A surface that mixes small hydrophobic patches with charged side chains and exposed backbone poses a chemical problem: a binder must cover the greasy parts without burying polar groups unpartnered. Such was the site on this bacterial gamma-glutamylcyclotransferase AIG2-like domain-containing protein.

Target sequence: MQKLFSYGTLQLESVQLATFARRLEGRKDSLKGYVLRDLQITDPHVLKVSGKAVHQILVLTNQENDQVEGMVFDLTEAELVKADEYEVDDYVRIKVCLVSGIEAWVYAHRSTLG

Starting 93-residue minibinder: QAMEILRKAMRALKSYKGPLTYRDGRFILSIRNYAIILREDDGGGYSLRVIRFDDDDEDEEILKEVTFEITKEEYLEFLALLIRRAKGYRFPR

Here is the predicted structure of the unmutated complex.
Amino acid sequence: MQKLFSYGTLQLESVQLATFARRLEGRKDSLKGYVLRDLQITDPHVLKVSGKAVHQILVLTNQENDQVEGMVFDLTEAELVKADEYEVDDYVRIKVCLVSGIEAWVYAHRSTLG
Amino acid sequence: QAMEILRKAMRALKSYKGPLTYRDGRFILSIRNYAIILREDDGGGYSLRVIRFDDDDEDEEILKEVTFEITKEEYLEFLALLIRRAKGYRFPR
């Protein structure tokens, strides 16, 4: 079993069912040294439908007082592959140590990986 | 006609990919001259909205739109499809 920390839509039951065909059991946890930052969505169709639309990306700050709250889930190796498919393009999966001491995967934006 | 716009949007989905976003309970896939929106409504219902845009206009004017009330099973099936056809930015949280 692999551990995945989610701060976003993988926490939603609908995304879990659509992606994994099951509900996931999660535990609250936090990731220190990061923040969520808004980026403006520029797609004109999205803007027309939702107005001012933004999305959040995970950004490393290395500041001890910064943290991001989320949920940690247990996934099989096959399910982790499906999560990779859900998070394609600008995100990469990295290994982190959560506030609880759990080692887990998290998806971070490519631009934040130095 | 409502079914014609849906059929054309589904045909576009089979041939192309586009950005998928999530905001305020809505998944929005932008593909070619269409937007496909899945929403869980207040009160527990589900809807699929399909919008056709005029891409010849700088303002992205809406030419036609239709909304279908759908079951939870249909909502999950459409969501899985949109996820498979997504390319570009996603907004995991």

All structures and binding changes here were computed, and none was confirmed by measurement. Each step made one or two swaps in the binder and was compared with the current lead, initially the starting design.

The first step was R93N. The binder's terminal Arg93 lay against target Tyr7, and its backbone hydrogen-bonded to target Ser6, Tyr7, Gly8 and Thr9. The variant's predicted affinity came out behind the current lead's. Asn93 only grazed target Gly8 and Gln56, suggesting that the long side chain had helped hold the tail's backbone in place.

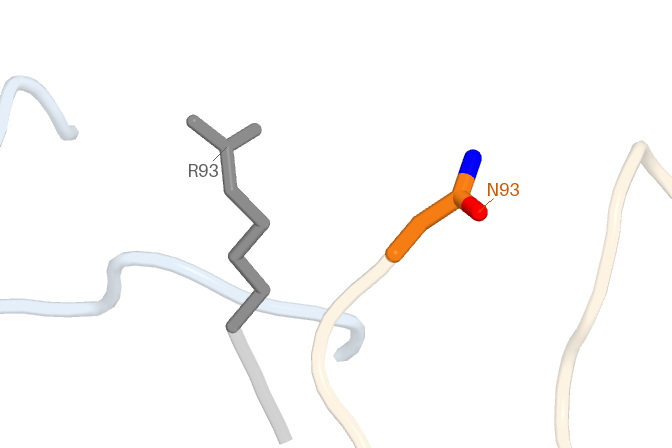
R93N, with the old binder overlaid on the new pose, the old side chain gray and the new orange; target residues, blue in close-ups, are too distant to be drawn here. These views use one predicted model apiece and draw its polar contacts as dashes; only those that persist from model to model count as bonds in the text.

F91Q replaced a tail phenylalanine that brushed target Thr9 and His55. Predicted binding moved downward. Gln91 found no lasting partner, and binder Thr21 and Tyr89 lost touch with target Ile41. A flexible, polar residue may have left the tail less settled.

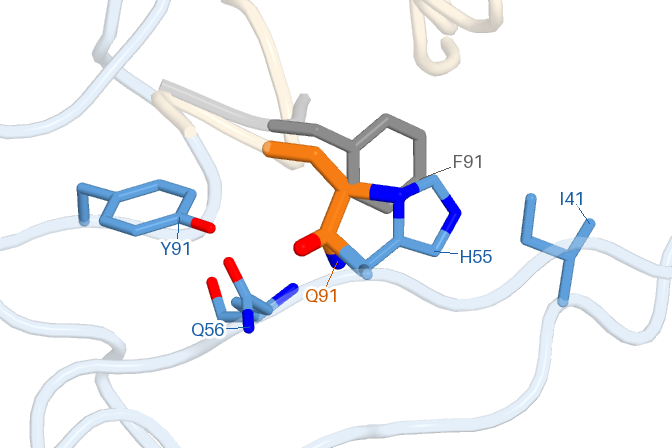
F91Q, with target Ile41, His55, Gln56 and Tyr91.

L79Q changed a leucine in the binder's second helix that rested on target Ser14 and Ala18. Modelled binding deteriorated sharply. The complex could not be reliably placed, plausibly because an amide is costly to bury between closely fitted helices.

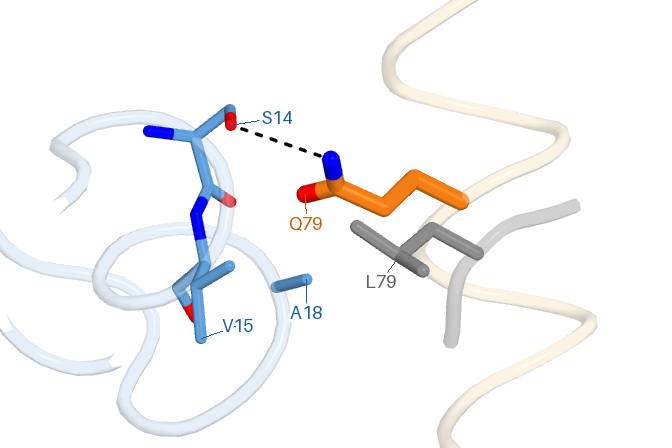
L79Q, with target Ser14, Val15 and Ala18.

F53N removed a ring on the binder's fourth strand that leaned against target His45 and Lys48. The computed outcome was strongly negative for binding. Again no dependable arrangement emerged. Asparagine probably could not replace the broad face offered to the histidine ring and lysine chain.

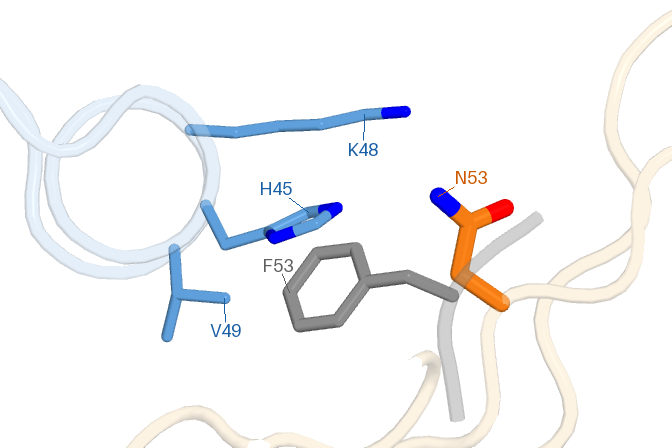
F53N, with target His45, Lys48 and Val49.

E60L/R90S altered two loops. Binder Glu60 touched target Pro44 and hydrogen-bonded to His45, while binder Arg90 lay on target Tyr86 and bonded to the backbone of Glu85 and Tyr86. For predicted binding, the pair was beneficial and became the current lead. Leu60 made nonpolar contact with target Pro44 and His45, whereas Ser90 merely skimmed target Val88. Covering those rings may have outweighed the lost hydrogen bonds, but neither swap was tested alone.

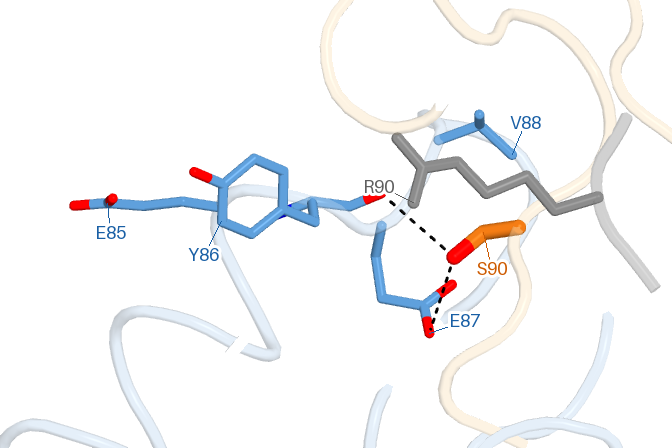
R90S, with target Glu85, Tyr86, Glu87 and Val88.

P92I exchanged a tail proline that scarcely reached target Thr9. In the model, this mutant looked like an improvement, and it was carried forward. Ile92 settled against target Ala83 and Tyr86, and binder Ser90 gained contact with target Tyr91. A branched hydrocarbon apparently filled nonpolar space that proline had left vacant.

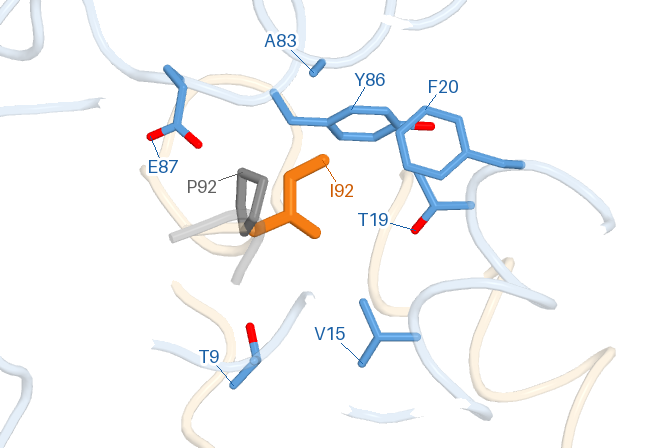
P92I, with target Thr9, Val15, Thr19, Phe20, Ala83, Tyr86 and Glu87.

L76V shortened a second-helix leucine touching target Ser14 and Leu17. Its predicted affinity came out about even, so the current lead stayed. Val76 met target Leu17 and Ala18, while binder Leu79 picked up target Val15. The smaller branched residue seemed to trade one set of contacts for a comparable one.

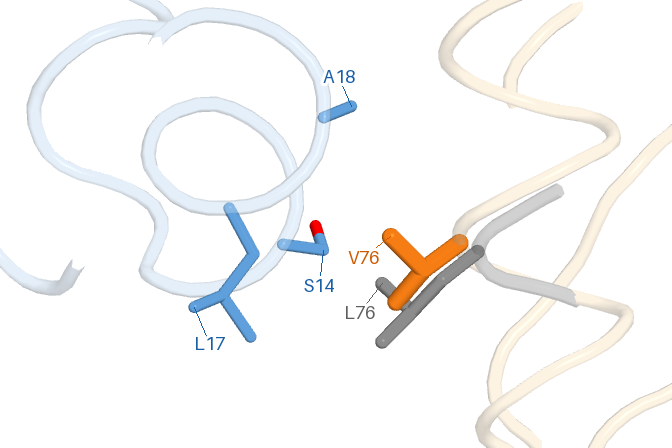
L76V, with target Ser14, Leu17 and Ala18.

R93H returned to the terminal arginine, which now contacted target Tyr7 and Tyr91 and hydrogen-bonded to Ser6, Gly8, Thr9, Leu10 and Gln56. The computed direction for binding was downward. His93 kept the bonds to target Ser6 and Gly8 and touched Tyr107, but lost the rest. Like asparagine, histidine probably lacked the reach and dependable charge to secure the tail.

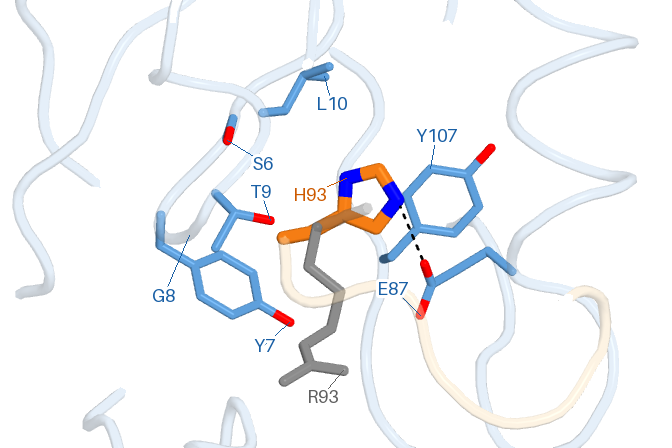
R93H, with target Ser6, Tyr7, Gly8, Thr9, Leu10, Glu87 and Tyr107.

L76E/F91L replaced binder Leu76, beside target Ser14 and Leu17, and binder Phe91, which now touched target Thr9 and bonded to it through its backbone. Relative to the current lead, predicted binding deteriorated. Leu91 preserved both interactions, but Glu76 made only glancing contact with target Leu17 and Ala18. A carboxylate beside that nonpolar patch was the likelier culprit, though the pairing left this uncertain.

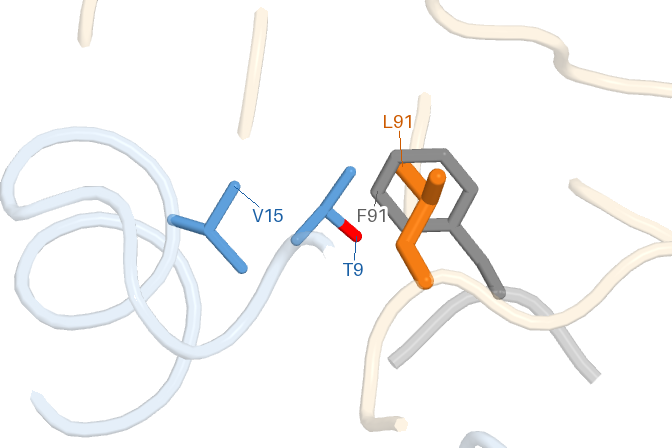
F91L, with target Thr9 and Val15.

A80Q/K87F changed binder Ala80, which sat against target Ala18, and binder Lys87, which lay along target Glu85 and Tyr86. The computed outcome was essentially flat for binding, and the pair was not kept. Gln80 hydrogen-bonded to target Tyr86 and the backbone of Ala18, while Phe87 hardly reached target Val88. Gains and losses may have cancelled, or both positions may have mattered little.

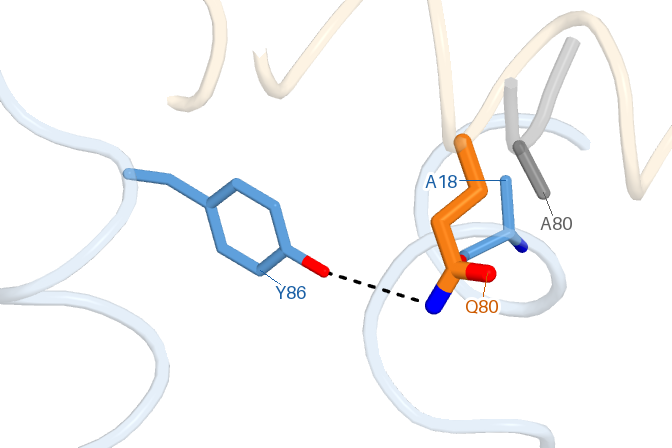
A80Q, with target Ala18 and Tyr86.

F91P put proline in place of the binder ring beside target Thr9. As far as modelled binding went, it was beneficial, and the variant became the current lead. Pro91 nestled against target Tyr86, its carbonyl accepting a hydrogen bond from the backbone of target Leu10. Binder Tyr89 now bonded to target Thr9, although Arg93 gave up its backbone bonds to Thr9 and Leu10. Proline's restricted backbone may have held the tail in a favorable shape.

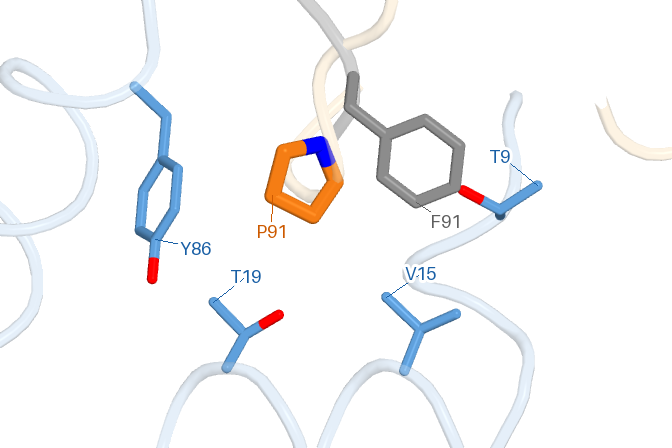
F91P, with target Thr9, Val15, Thr19 and Tyr86.

P91A then removed that ring, which touched target Tyr86 and sat at the link to Leu10. The prediction looked like a setback. Ala91 lost both interactions and bonded through its backbone to target Thr9. This suggested that proline had contributed its shape and rigidity, beyond simply being smaller than phenylalanine.

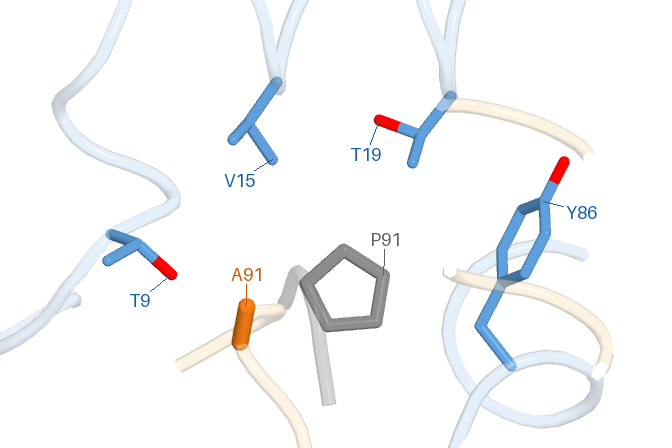
P91A, with target Thr9, Val15, Thr19 and Tyr86.

L76M gave an unbranched side chain to the binder position facing target Ser14 and Leu17. Predicted affinity came out far behind the current lead's. Yet Met76 retained both neighbors and added target Ala18, so the contacts did not explain the drop.

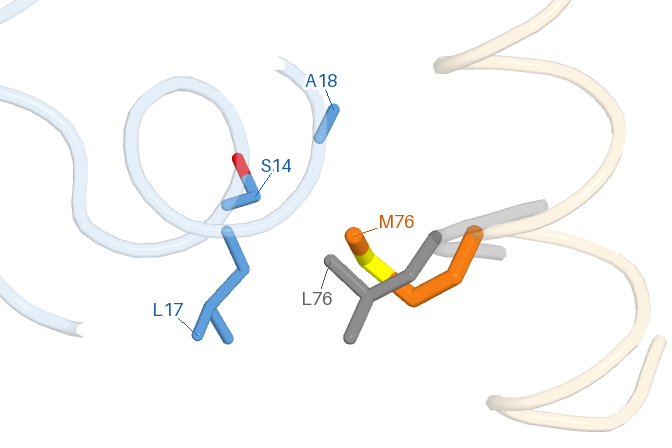
L76M, with target Ser14, Leu17 and Ala18.

I51S/L76R changed binder Ile51, a strand residue on the fringe of target Val49, along with Leu76, still against target Ser14 and Leu17. Modelled binding went down. Ser51 had no consistent target contact, Arg76 touched only target Leu17, and binder Pro91 lost its bond to target Leu10. Charge may again have been unwelcome at position 76, but the serine could share the blame.

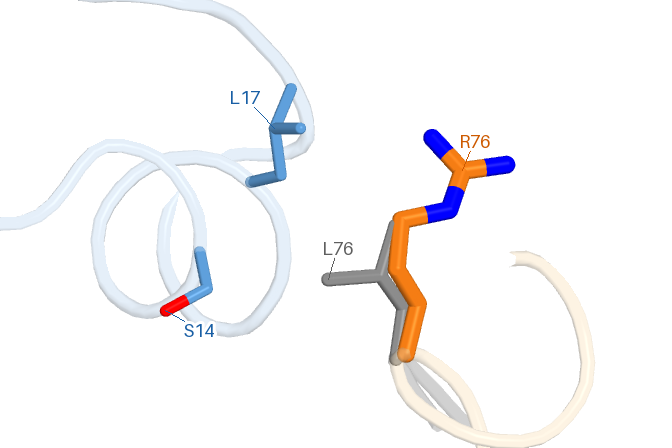
L76R, with target Ser14 and Leu17.

P19K/I28R placed positive charges on neighboring binder strands, where Pro19 touched target Asp43 and Ile28 covered target Val49. Predicted binding deteriorated greatly. Lys19 stretched across target Ile41, Val46 and Ala53 to hydrogen-bond with His55, and Arg28 bonded to the backbone of Val49. Meanwhile binder Thr21, Arg23 and Ser30 lost their links to target Ile41, Lys52 and Asp43, respectively. The long charged chains perhaps disturbed the sheet's fit, though their separate effects were unknown.

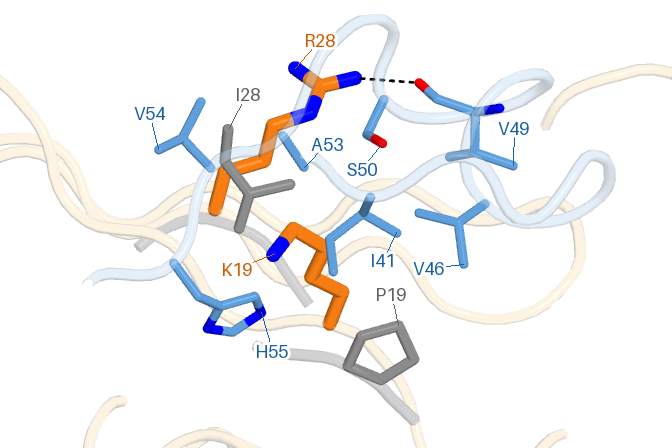
P19K/I28R, with target Ile41, Val46, Val49, Ser50, Ala53, Val54 and His55.

F53I substituted an aliphatic side chain for the binder ring against target His45 and Lys48. The computed result was heavily negative for binding. Ile53 reached only His45, and binder Pro19 and Ser30 lost hold of target Asp43. Taken with F53N, this implied that the position needed a broad aromatic face, with hydrophobicity alone insufficient.

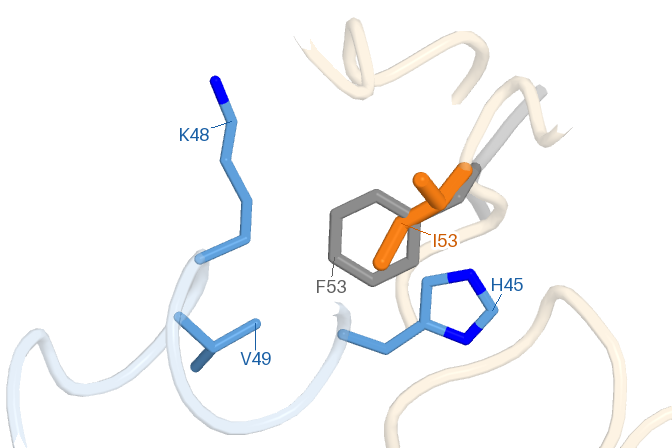
F53I, with target His45, Lys48 and Val49.

The best design overall carried E60L/R90S/F91P/P92I. It had a confidently modelled interface and was predicted to bind far better than the starting design.

Final sequence: QAMEILRKAMRALKSYKGPLTYRDGRFILSIRNYAIILREDDGGGYSLRVIRFDDDDEDLEILKEVTFEITKEEYLEFLALLIRRAKGYSPIR

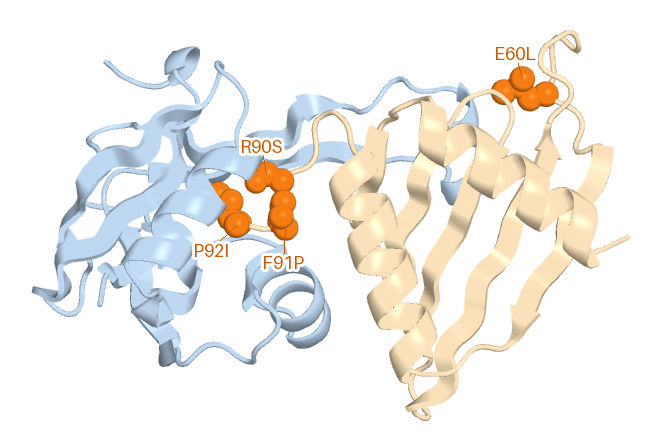
The final complex, with the target pale blue, the binder pale orange and the side chains changed from the start as orange spheres.

For this target, the predictions favored a binder that engages three regions. Against the helix carrying target Ser14 to Ala18, they favored branched nonpolar residues: leucine at binder position 79, and leucine or valine at 76. Glutamine at 79 and methionine at 76 are best avoided, and charges at 76 are suspect, though tested only in pairs.

Around target Pro44 to Val49, they favored aromatic Phe53 over asparagine or isoleucine, and Pro19 and Ile28 over a pair of long cations. Binder Ser30 and Asp55 supplied hydrogen bonds to target His45, and Leu60, introduced together with Ser90, added nonpolar cover.

In the binder's tail, they favored rigid Pro91 against target Tyr86, and hydrophobic Ile92 among target Phe20, Ala83, Tyr86 and Tyr107. They also favored keeping the full length of Arg93, which in the final model formed a salt bridge with target Glu87 while its backbone bonded to target Ser6, Tyr7 and Gly8. Throughout, added contacts alone were a poor guide to predicted binding, and the side chain's shape appeared to matter as much as its polarity.